# Side-chain replacements in a minibinder against a C39 peptidase domain

The target was a cysteine peptidase family C39 domain-containing protein from Bacteroidaceae, and the sequence used may represent a single domain of it.

Target sequence: MNNILISFLKALHVKHTSAYAEKLYEEHPHKYNLYGLSKMLEEYGITNAGVRINDKNIRSLEVPFIAHIGNDFVVVNQVTDKQVHYHWRDKDIKVSIEQFQNLWSGVVLIAEPDETSIEPEYKQHRKQYLLNVSVQG

Starting minibinder, 67 residues: QKIKLKLTIKEFKEWLKENGVTKSVDLAIKNYLKIAKKEGRVILPDPFQFIFFDPNGQEVLIGIKEE

Co-folded model of the target and the binder:
Amino acid sequence: MNNILISFLKALHVKHTSAYAEKLYEEHPHKYNLYGLSKMLEEYGITNAGVRINDKNIRSLEVPFIAHIGNDFVVVNQVTDKQVHYHWRDKDIKVSIEQFQNLWSGVVLIAEPDETSIEPEYKQHRKQYLLNVSVQG
Amino acid sequence: QKIKLKLTIKEFKEWLKENGVTKSVDLAIKNYLKIAKKEGRVILPDPFQFIFFDPNGQEVLIGIKEE
């Protein structure tokens, strides 16, 4: 199961290994709040900002972004005139705008990676993974 | 505990610099202005707040106001 950090890194097309992202997320002391997610993104060099939209006008946001719904966070991948498509715990969910707004706190985490955004020491971690797979193989 | 501030865009930029937050300044302002433009407005009416965390993890909510 991909944690929300991995799901968002994939949506942002930021180079990462699953092992590094799993460890970072699972061991993070603040993994269940916006602060922790923001700090995890900073580790990848991803500029990010938390925003509260009180009128819940989601149509103005550029996908992908993280949204706070219920007591959890999800990755919103698409917003159409009628629907919000989001990823939650390895499930792709489509709901009406109104249904999403009923679940949504109005809080999002927006992000803008650049060409330098990448997992710390990605080449070394990727190389080690490939060596481990070759030995087992 | 939430801290709520209402700042002009200029004051918000200054606040971010004074608090050592520079990487997200342009992103936050860019997104605010993009939303305002899509709604045909210069300044969004009090529906939009930035969320910043101080070095202790304290949440700070910053709304944007007119000059």
């Amino acid at each position: 199961m991909n944690n929300i950090l991995i799901s968002f890194l994939k949506a942002l097309h930021v180079k990462h290994t699953s092992a590094y992202a799993e460890k970072l997320y699972e061991e993070h002391p603040h993994k269940y709040n916006l602060y922790g997610l923001s700090k995890m993104l900073e580790e990848y060099g991803i500029t990010n900002a938390g925003v509260r939209i009180n009128d819940k006008n989601i149509r103005s946001l550029e996908v992908p972004f993280i949204a706070h719904i219920g007591n959890d966070f999800v990755v919103v991948n698409q917003v159409t005139d009628k629907q919000v498509h989001y990823h939650w715990r390895d499930k792709d969910i489509k709901v009406s705008i109104e249904q999403f707004q009923n679940l949504w706190s109005g809080v999002v985490l927006i992000a803008e990676p650049d060409e330098t955004s990448i997992e710390p020491e990605y080449k070394q971690h990727r190389k080690q993974y490939l060596l481990n797979v070759s030995v087992q193989g | 505990q939430k801290i709520k501030l209402k700042l002009t865009i200029k004051e918000f930029k200054e606040w971010l610099k004074e608090n050592g937050v520079t990487k997200s300044v342009d992103l936050a302002i860019k997104n605010y202005l993009k939303i305002a433009k899509k709604e045909g407005r210069v300044i969004l009416p009090d529906p939009f707040q930035f969320i910043f965390f101080d070095p202790n993890g304290q949440e700070v909510l910053i709304g944007i106001k007119e000059e």

The site centred on the target strand from Thr47 to Ile53. It also took in strand residues Val107 and Ile110 to Glu112, helical residues Leu34 and Tyr35, and much of the stretch from Asn54 to Glu62. All structures and binding effects were computed from models of the complex, and none was measured.

Each mutant was made from, and compared with, the best design at that point, termed the template. Below, residues belong to the binder unless assigned to the target.

## The second strand and its surroundings

The mutant combining Phe48Leu, Phe53Arg and Pro55Lys was predicted to bind better than the starting design. Whereas the start could not be placed reliably on the target, Leu48 now lay against target Val51 and Ile53, and Arg53 against target Tyr35. Lys55, in a loop, had no consistent partner. The contributions could not be separated, and all three replacements entered the template.

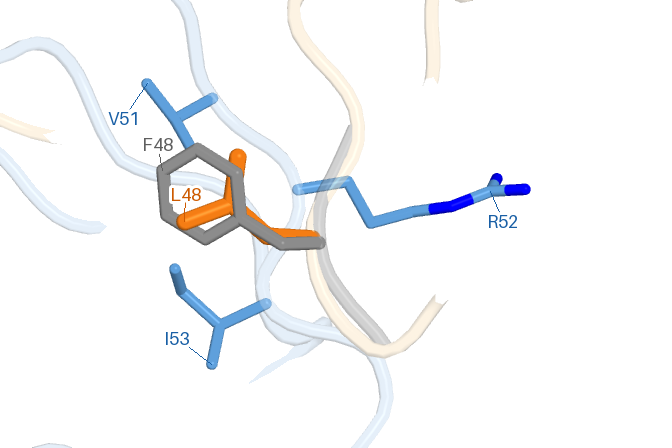
Phe48Leu with target Val51, Arg52 and Ile53, showing the old side chain in gray, the new in orange and the target's residues in blue. The close-ups each come from a single predicted structure, whose polar contacts are dashed; the text follows the consensus of the predictions, so the two can differ.

Arg53Glu was predicted to be damaging. The packing against target Tyr35 gave way to an uncertain binding mode, suggesting that a negative charge suited this end of the strand poorly.

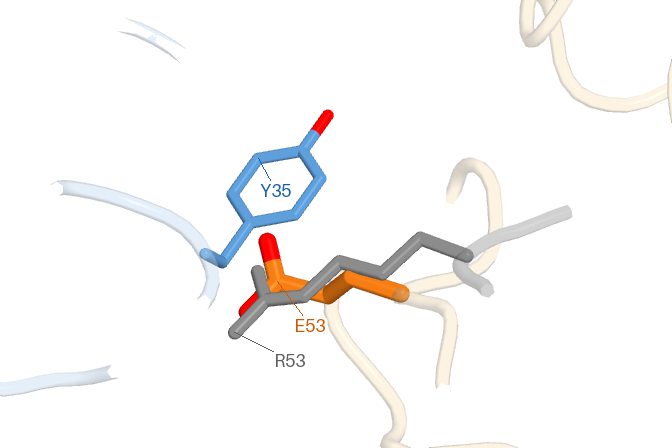
Arg53Glu beside target Tyr35.

With Leu48His, predicted binding was worse. Leucine had covered target Val51 and Ile53, while the mutant found no dependable position. A polar imidazole was probably a poor match for those aliphatic side chains.

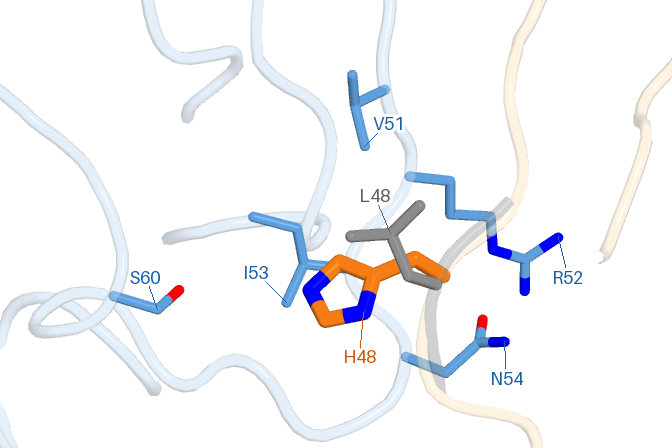
Leu48His with target Val51 to Asn54 and Ser60.

Together, Lys4Gln, Lys38Leu and Ile51Phe were predicted to be severely damaging, and the complex became ill defined. Lys4 had been near the like-charged target Arg52, and Lys38 had grazed target Arg59 and Ser60. Ile51 had paired its backbone with target Gly50 and packed against target Gly50, Val51, Arg52 and Val107. An aromatic ring may have overfilled that space, although this replacement was not tested alone.

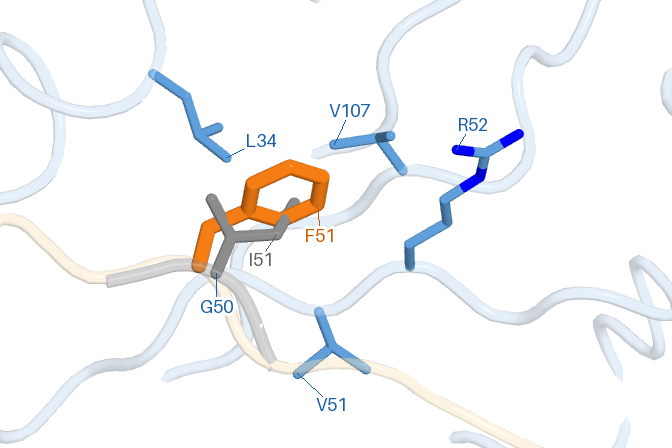
Ile51Phe among target Leu34, Gly50 to Arg52 and Val107.

The Phe50Leu mutant was predicted to bind far worse. Phe50 had rested on target Val51, and no convincing complex formed without it. Since leucine is also hydrophobic, the size or flat shape of the ring probably mattered.

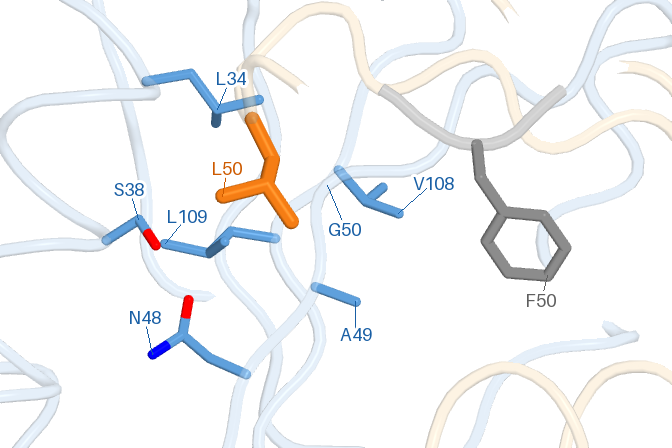
Phe50Leu laid onto the template's pose, near target Leu34, Asn48 to Gly50, Val108 and Leu109.

In the third strand, Leu61Thr was predicted to be damaging. Leu61 had only brushed target Arg52, which hardly explained why the binder's placement became uncertain. The smaller, polar threonine may have loosened the binder's own packing.

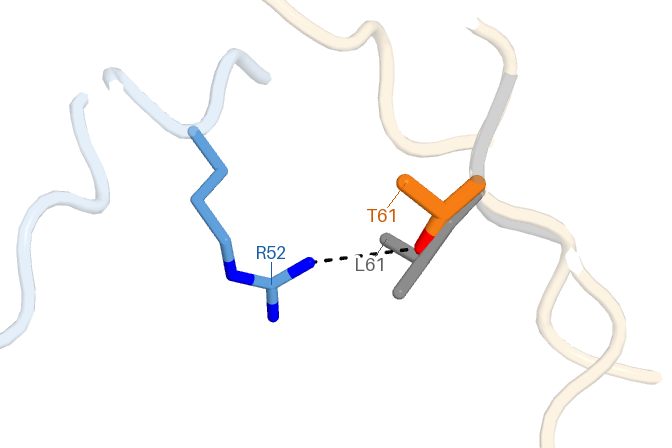
Leu61Thr near target Arg52.

## The amino-terminal region

Phe12Leu was predicted to be tolerated, with no clear gain, and was not retained. Neither side chain at this first-helix position held a contact with the target, although Asp46 gained a hydrogen bond to target Asn54.

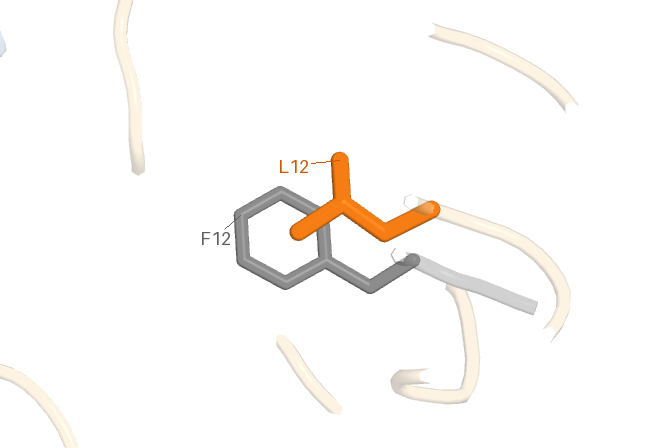
Phe12Leu, with no target residue near enough to draw.

Lys2Glu left predicted binding about the same, and the template stood. Lysine had lacked a regular partner, whereas glutamate formed a salt bridge with target Arg52. Such a pair, made from a mobile terminus, may scarcely repay the cost of ordering and desolvation.

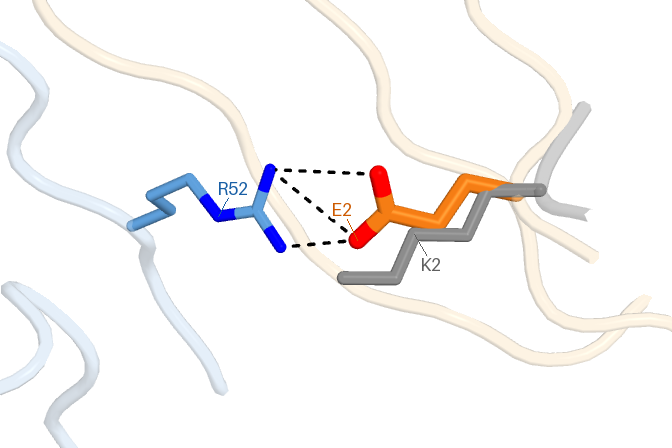
Lys2Glu beside target Arg52.

## The second helix and the approach to the second strand

Pro47Glu was predicted to be highly advantageous and was carried into the template. Both residues made a main-chain hydrogen bond with target Asn54, and Lys38 now packed against target Ser60. Glutamate also brought a like charge close to target Asp55, so the benefit more plausibly came from releasing proline's restraint on the loop than from adding charge.

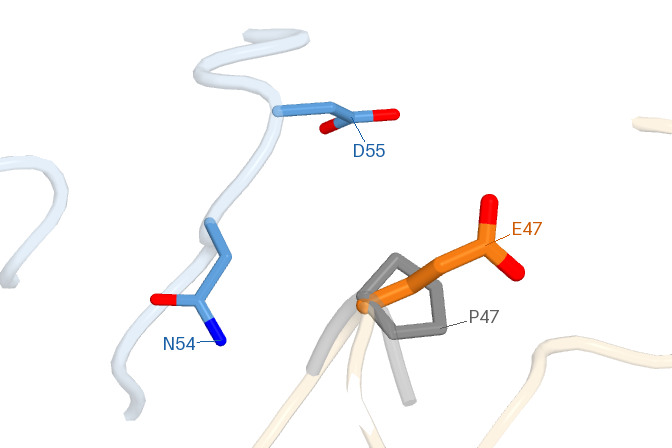
Pro47Glu with target Asn54 and Asp55.

The mutant carrying Lys23His, Ile35Tyr and Arg41Asn was predicted to bind far worse. His23 packed against target Glu42 and Thr47, where lysine had only skimmed the latter. Tyr35 kept isoleucine's contact with target Ser60 and reached target Ile53, while Asn41 lost arginine's marginal contact with target Asp55. The added packing thus brought no net benefit, and the contacts did not identify the cause.

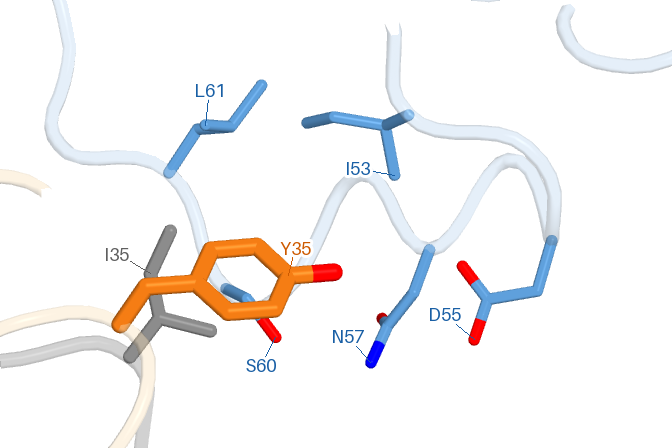
Ile35Tyr among target Ile53, Asp55, Asn57, Ser60 and Leu61.

Gln49Phe was predicted to be strongly damaging. Backbone pairing with target Arg52 survived, but the hydrogen bond to target Asn54 disappeared, and Lys4 no longer lay near target Arg52. This strand position appeared to prefer a polar side chain to a bulky ring.

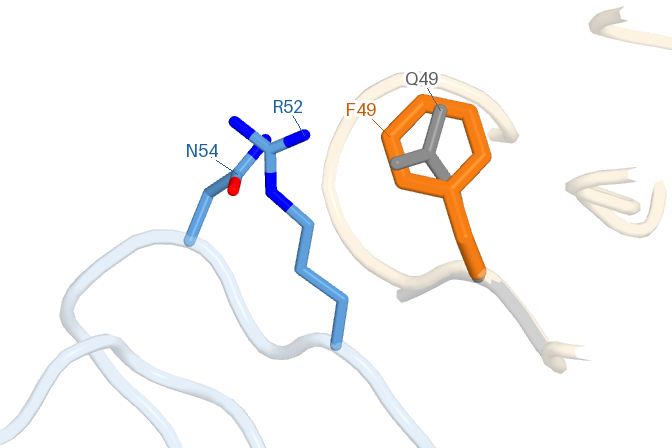
Gln49Phe with target Arg52 and Asn54.

For Leu27Asp, the prediction was much worse binding. From the second helix, leucine had nestled among target Thr47, Asn48, Ile110, Ala111 and Glu112, and the mutant had no reliable binding mode. Aspartate probably removed a hydrophobic anchor while placing a carboxylate near target Glu112.

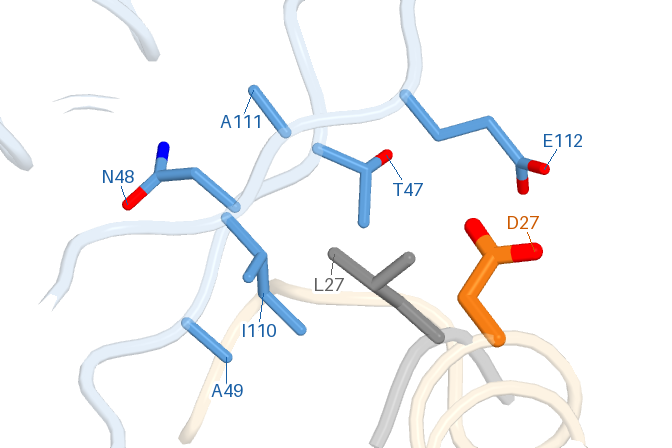
Leu27Asp laid onto the template's pose, with target Thr47 to Ala49 and Ile110 to Glu112.

Ile43Ser, Glu47Asp and Gln49Glu were jointly predicted to be very damaging. Position 43 had no lasting target contact in either form, and Glu49 preserved the hydrogen bonds to target Arg52 and Asn54. Asp47 added hydrogen bonding to target Asn54 and packed against target Asp55. Crowding of negative charge or loss of internal support from Ile43 could have been responsible.

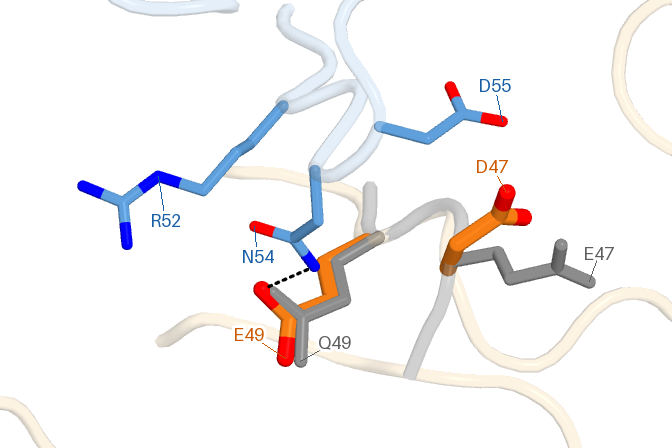
Glu47Asp and Gln49Glu with target Arg52, Asn54 and Asp55.

The combination of Ser24Lys, Gln49Phe and Ile51Leu was predicted to bind far worse. Lys24 kept serine's hydrogen bond to the backbone of target Asn48, adding a hydrogen bond to target Ser38 and a salt bridge with target Glu42. However, Phe49 exchanged hydrogen bonding to target Asn54 for packing, Leu51 lacked isoleucine's contact with target Arg52, and Leu27 lost target Ala111. Gln49Phe might have sufficed, given its effect alone.

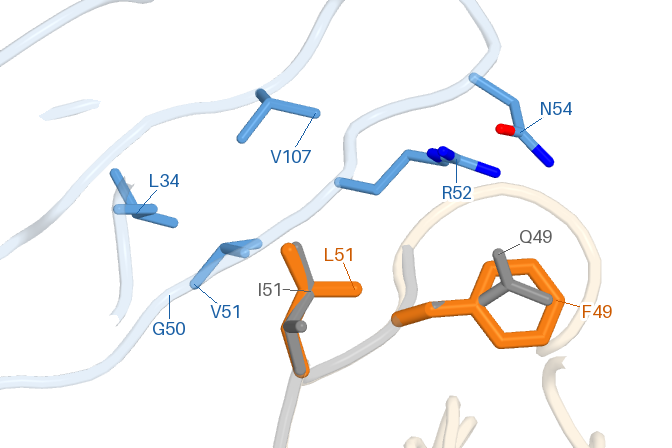
Ile51Leu and Gln49Phe with target Leu34, Gly50 to Arg52, Asn54 and Val107.

Introducing Ser24Arg, Asp46Glu and Glu47Gly was predicted to be severely damaging. Arg24 reached target Ser38 and Glu42 but gave up the bond to the backbone of target Asn48. Glu46 lost aspartate's link to target Asn54, although Gly47 remained bonded to that residue. The longer side chains may have fitted poorly, or glycine may have left the loop too flexible.

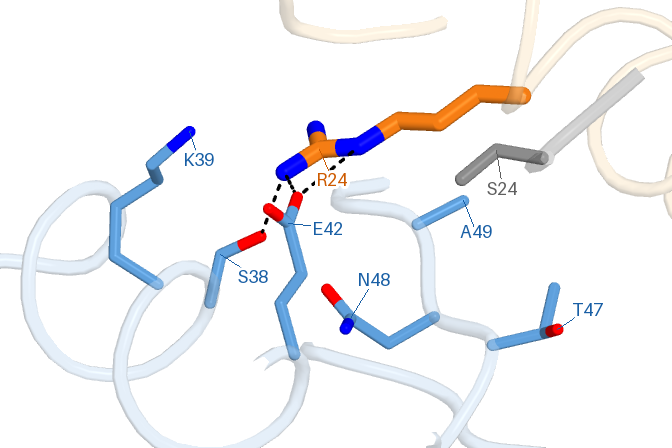
Ser24Arg among target Ser38, Lys39, Glu42 and Thr47 to Ala49.

Arg41Asp was predicted to bind worse. The light contact with target Asp55 vanished, though Lys38 gained a hydrogen bond to the backbone of target Ser60. Arginine may have offered a useful longer-range attraction to the acidic loop, which neither aspartate nor the earlier asparagine could supply.

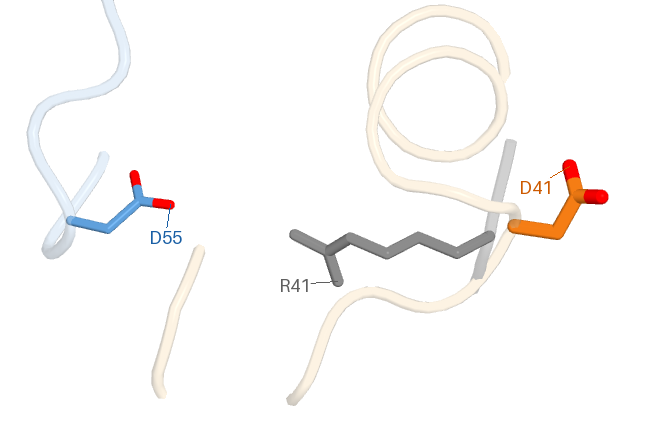
Arg41Asp near target Asp55.

## The first helix and the ends of the second strand

Leu16Gly was predicted to bind far better, and this mutant became the template. Neither residue engaged the target consistently, but Lys4 was no longer close to the like-charged target Arg52. An indirect adjustment of the fold was possible. The contacts did not explain so large a gain, particularly as glycine usually destabilizes helices.

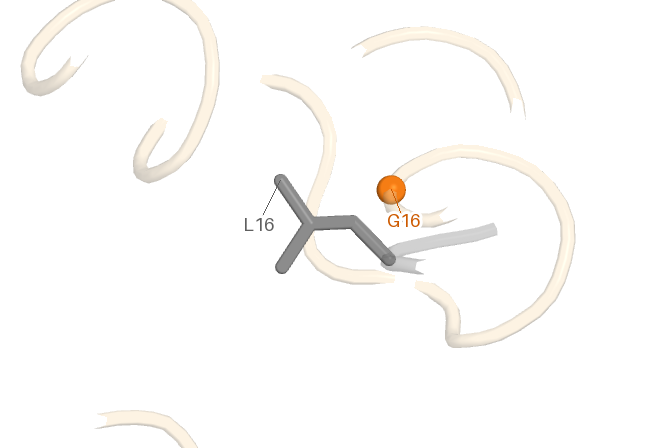
Leu16Gly, with no target residue near enough to draw.

Glu47Tyr was predicted to be neutral and was not adopted. Tyrosine kept the main-chain bond to target Asn54 and removed the like charge beside target Asp55. The equivalence of such different side chains supported the view that this position acted mainly through its backbone.

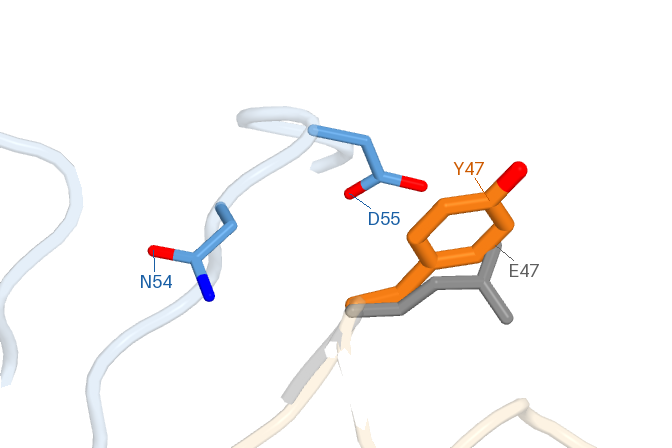
Glu47Tyr with target Asn54 and Asp55.

Arg53Gln was predicted to be tolerated, leaving the template unchanged. Glutamine lay against target Tyr35 as arginine had. Set beside the result for the similarly shaped glutamate, this suggested that avoiding a negative charge mattered more than supplying a positive one.

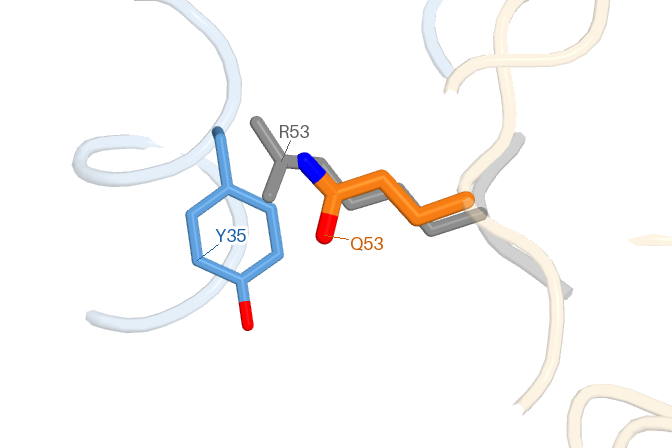
Arg53Gln beside target Tyr35.

## The interface as a whole

The best design carried Leu16Gly, Pro47Glu, Phe48Leu, Phe53Arg and Pro55Lys. It was predicted to bind far better than the start, and its interface was modelled with confidence.

Final sequence: QKIKLKLTIKEFKEWGKENGVTKSVDLAIKNYLKIAKKEGRVILPDELQFIFRDKNGQEVLIGIKEE

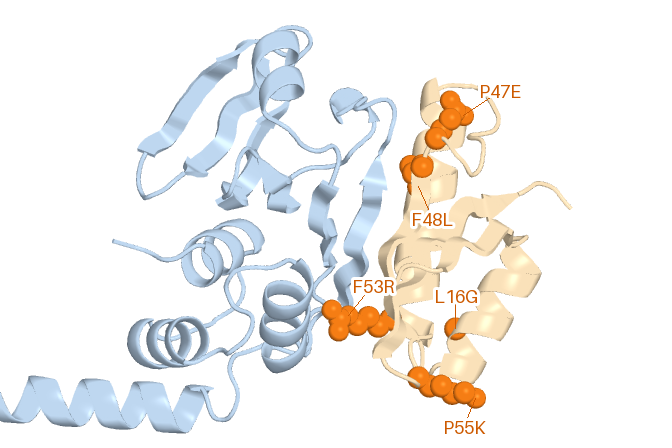
The final complex, with the target in pale blue, the binder in pale orange and side chains that differ from the start as orange spheres.

The predictions favored a binder that paired its backbone with the target strand and adjoining loop, joining positions 47, 49 and 51 to target Asn54, Arg52 and Gly50, respectively. Along this segment they favored aliphatic Leu48 and aromatic Phe50 against target Val51, and a long, non-acidic side chain at 53 against target Tyr35. Glutamine was preferred to phenylalanine at 49, although its bond to target Asn54 was absent from the final model. Support for Ile51 came from its packing and from combined mutants only.

The second helix supplied the other part of the interface, with hydrophobic Leu27 seated by target Ile110. Around it, Ser24 bonded to the backbone of target Asn48, Lys30 and Lys34 formed salt bridges with target Glu112 and Glu62, and Ile35 and Glu39 met target Ser60. Apart from Leu27, none of these helix residues was tested alone. Away from the main contacts, the models preferred Gly16, Arg41 and Leu61.

The predictions argued against acidic residues at 27, 41 and 53, proline at 47, histidine at 48 and leucine at 50. They also gave no advantage to mutants that added salt bridges at the rim, and favored preserving the strand pairing and hydrophobic packing.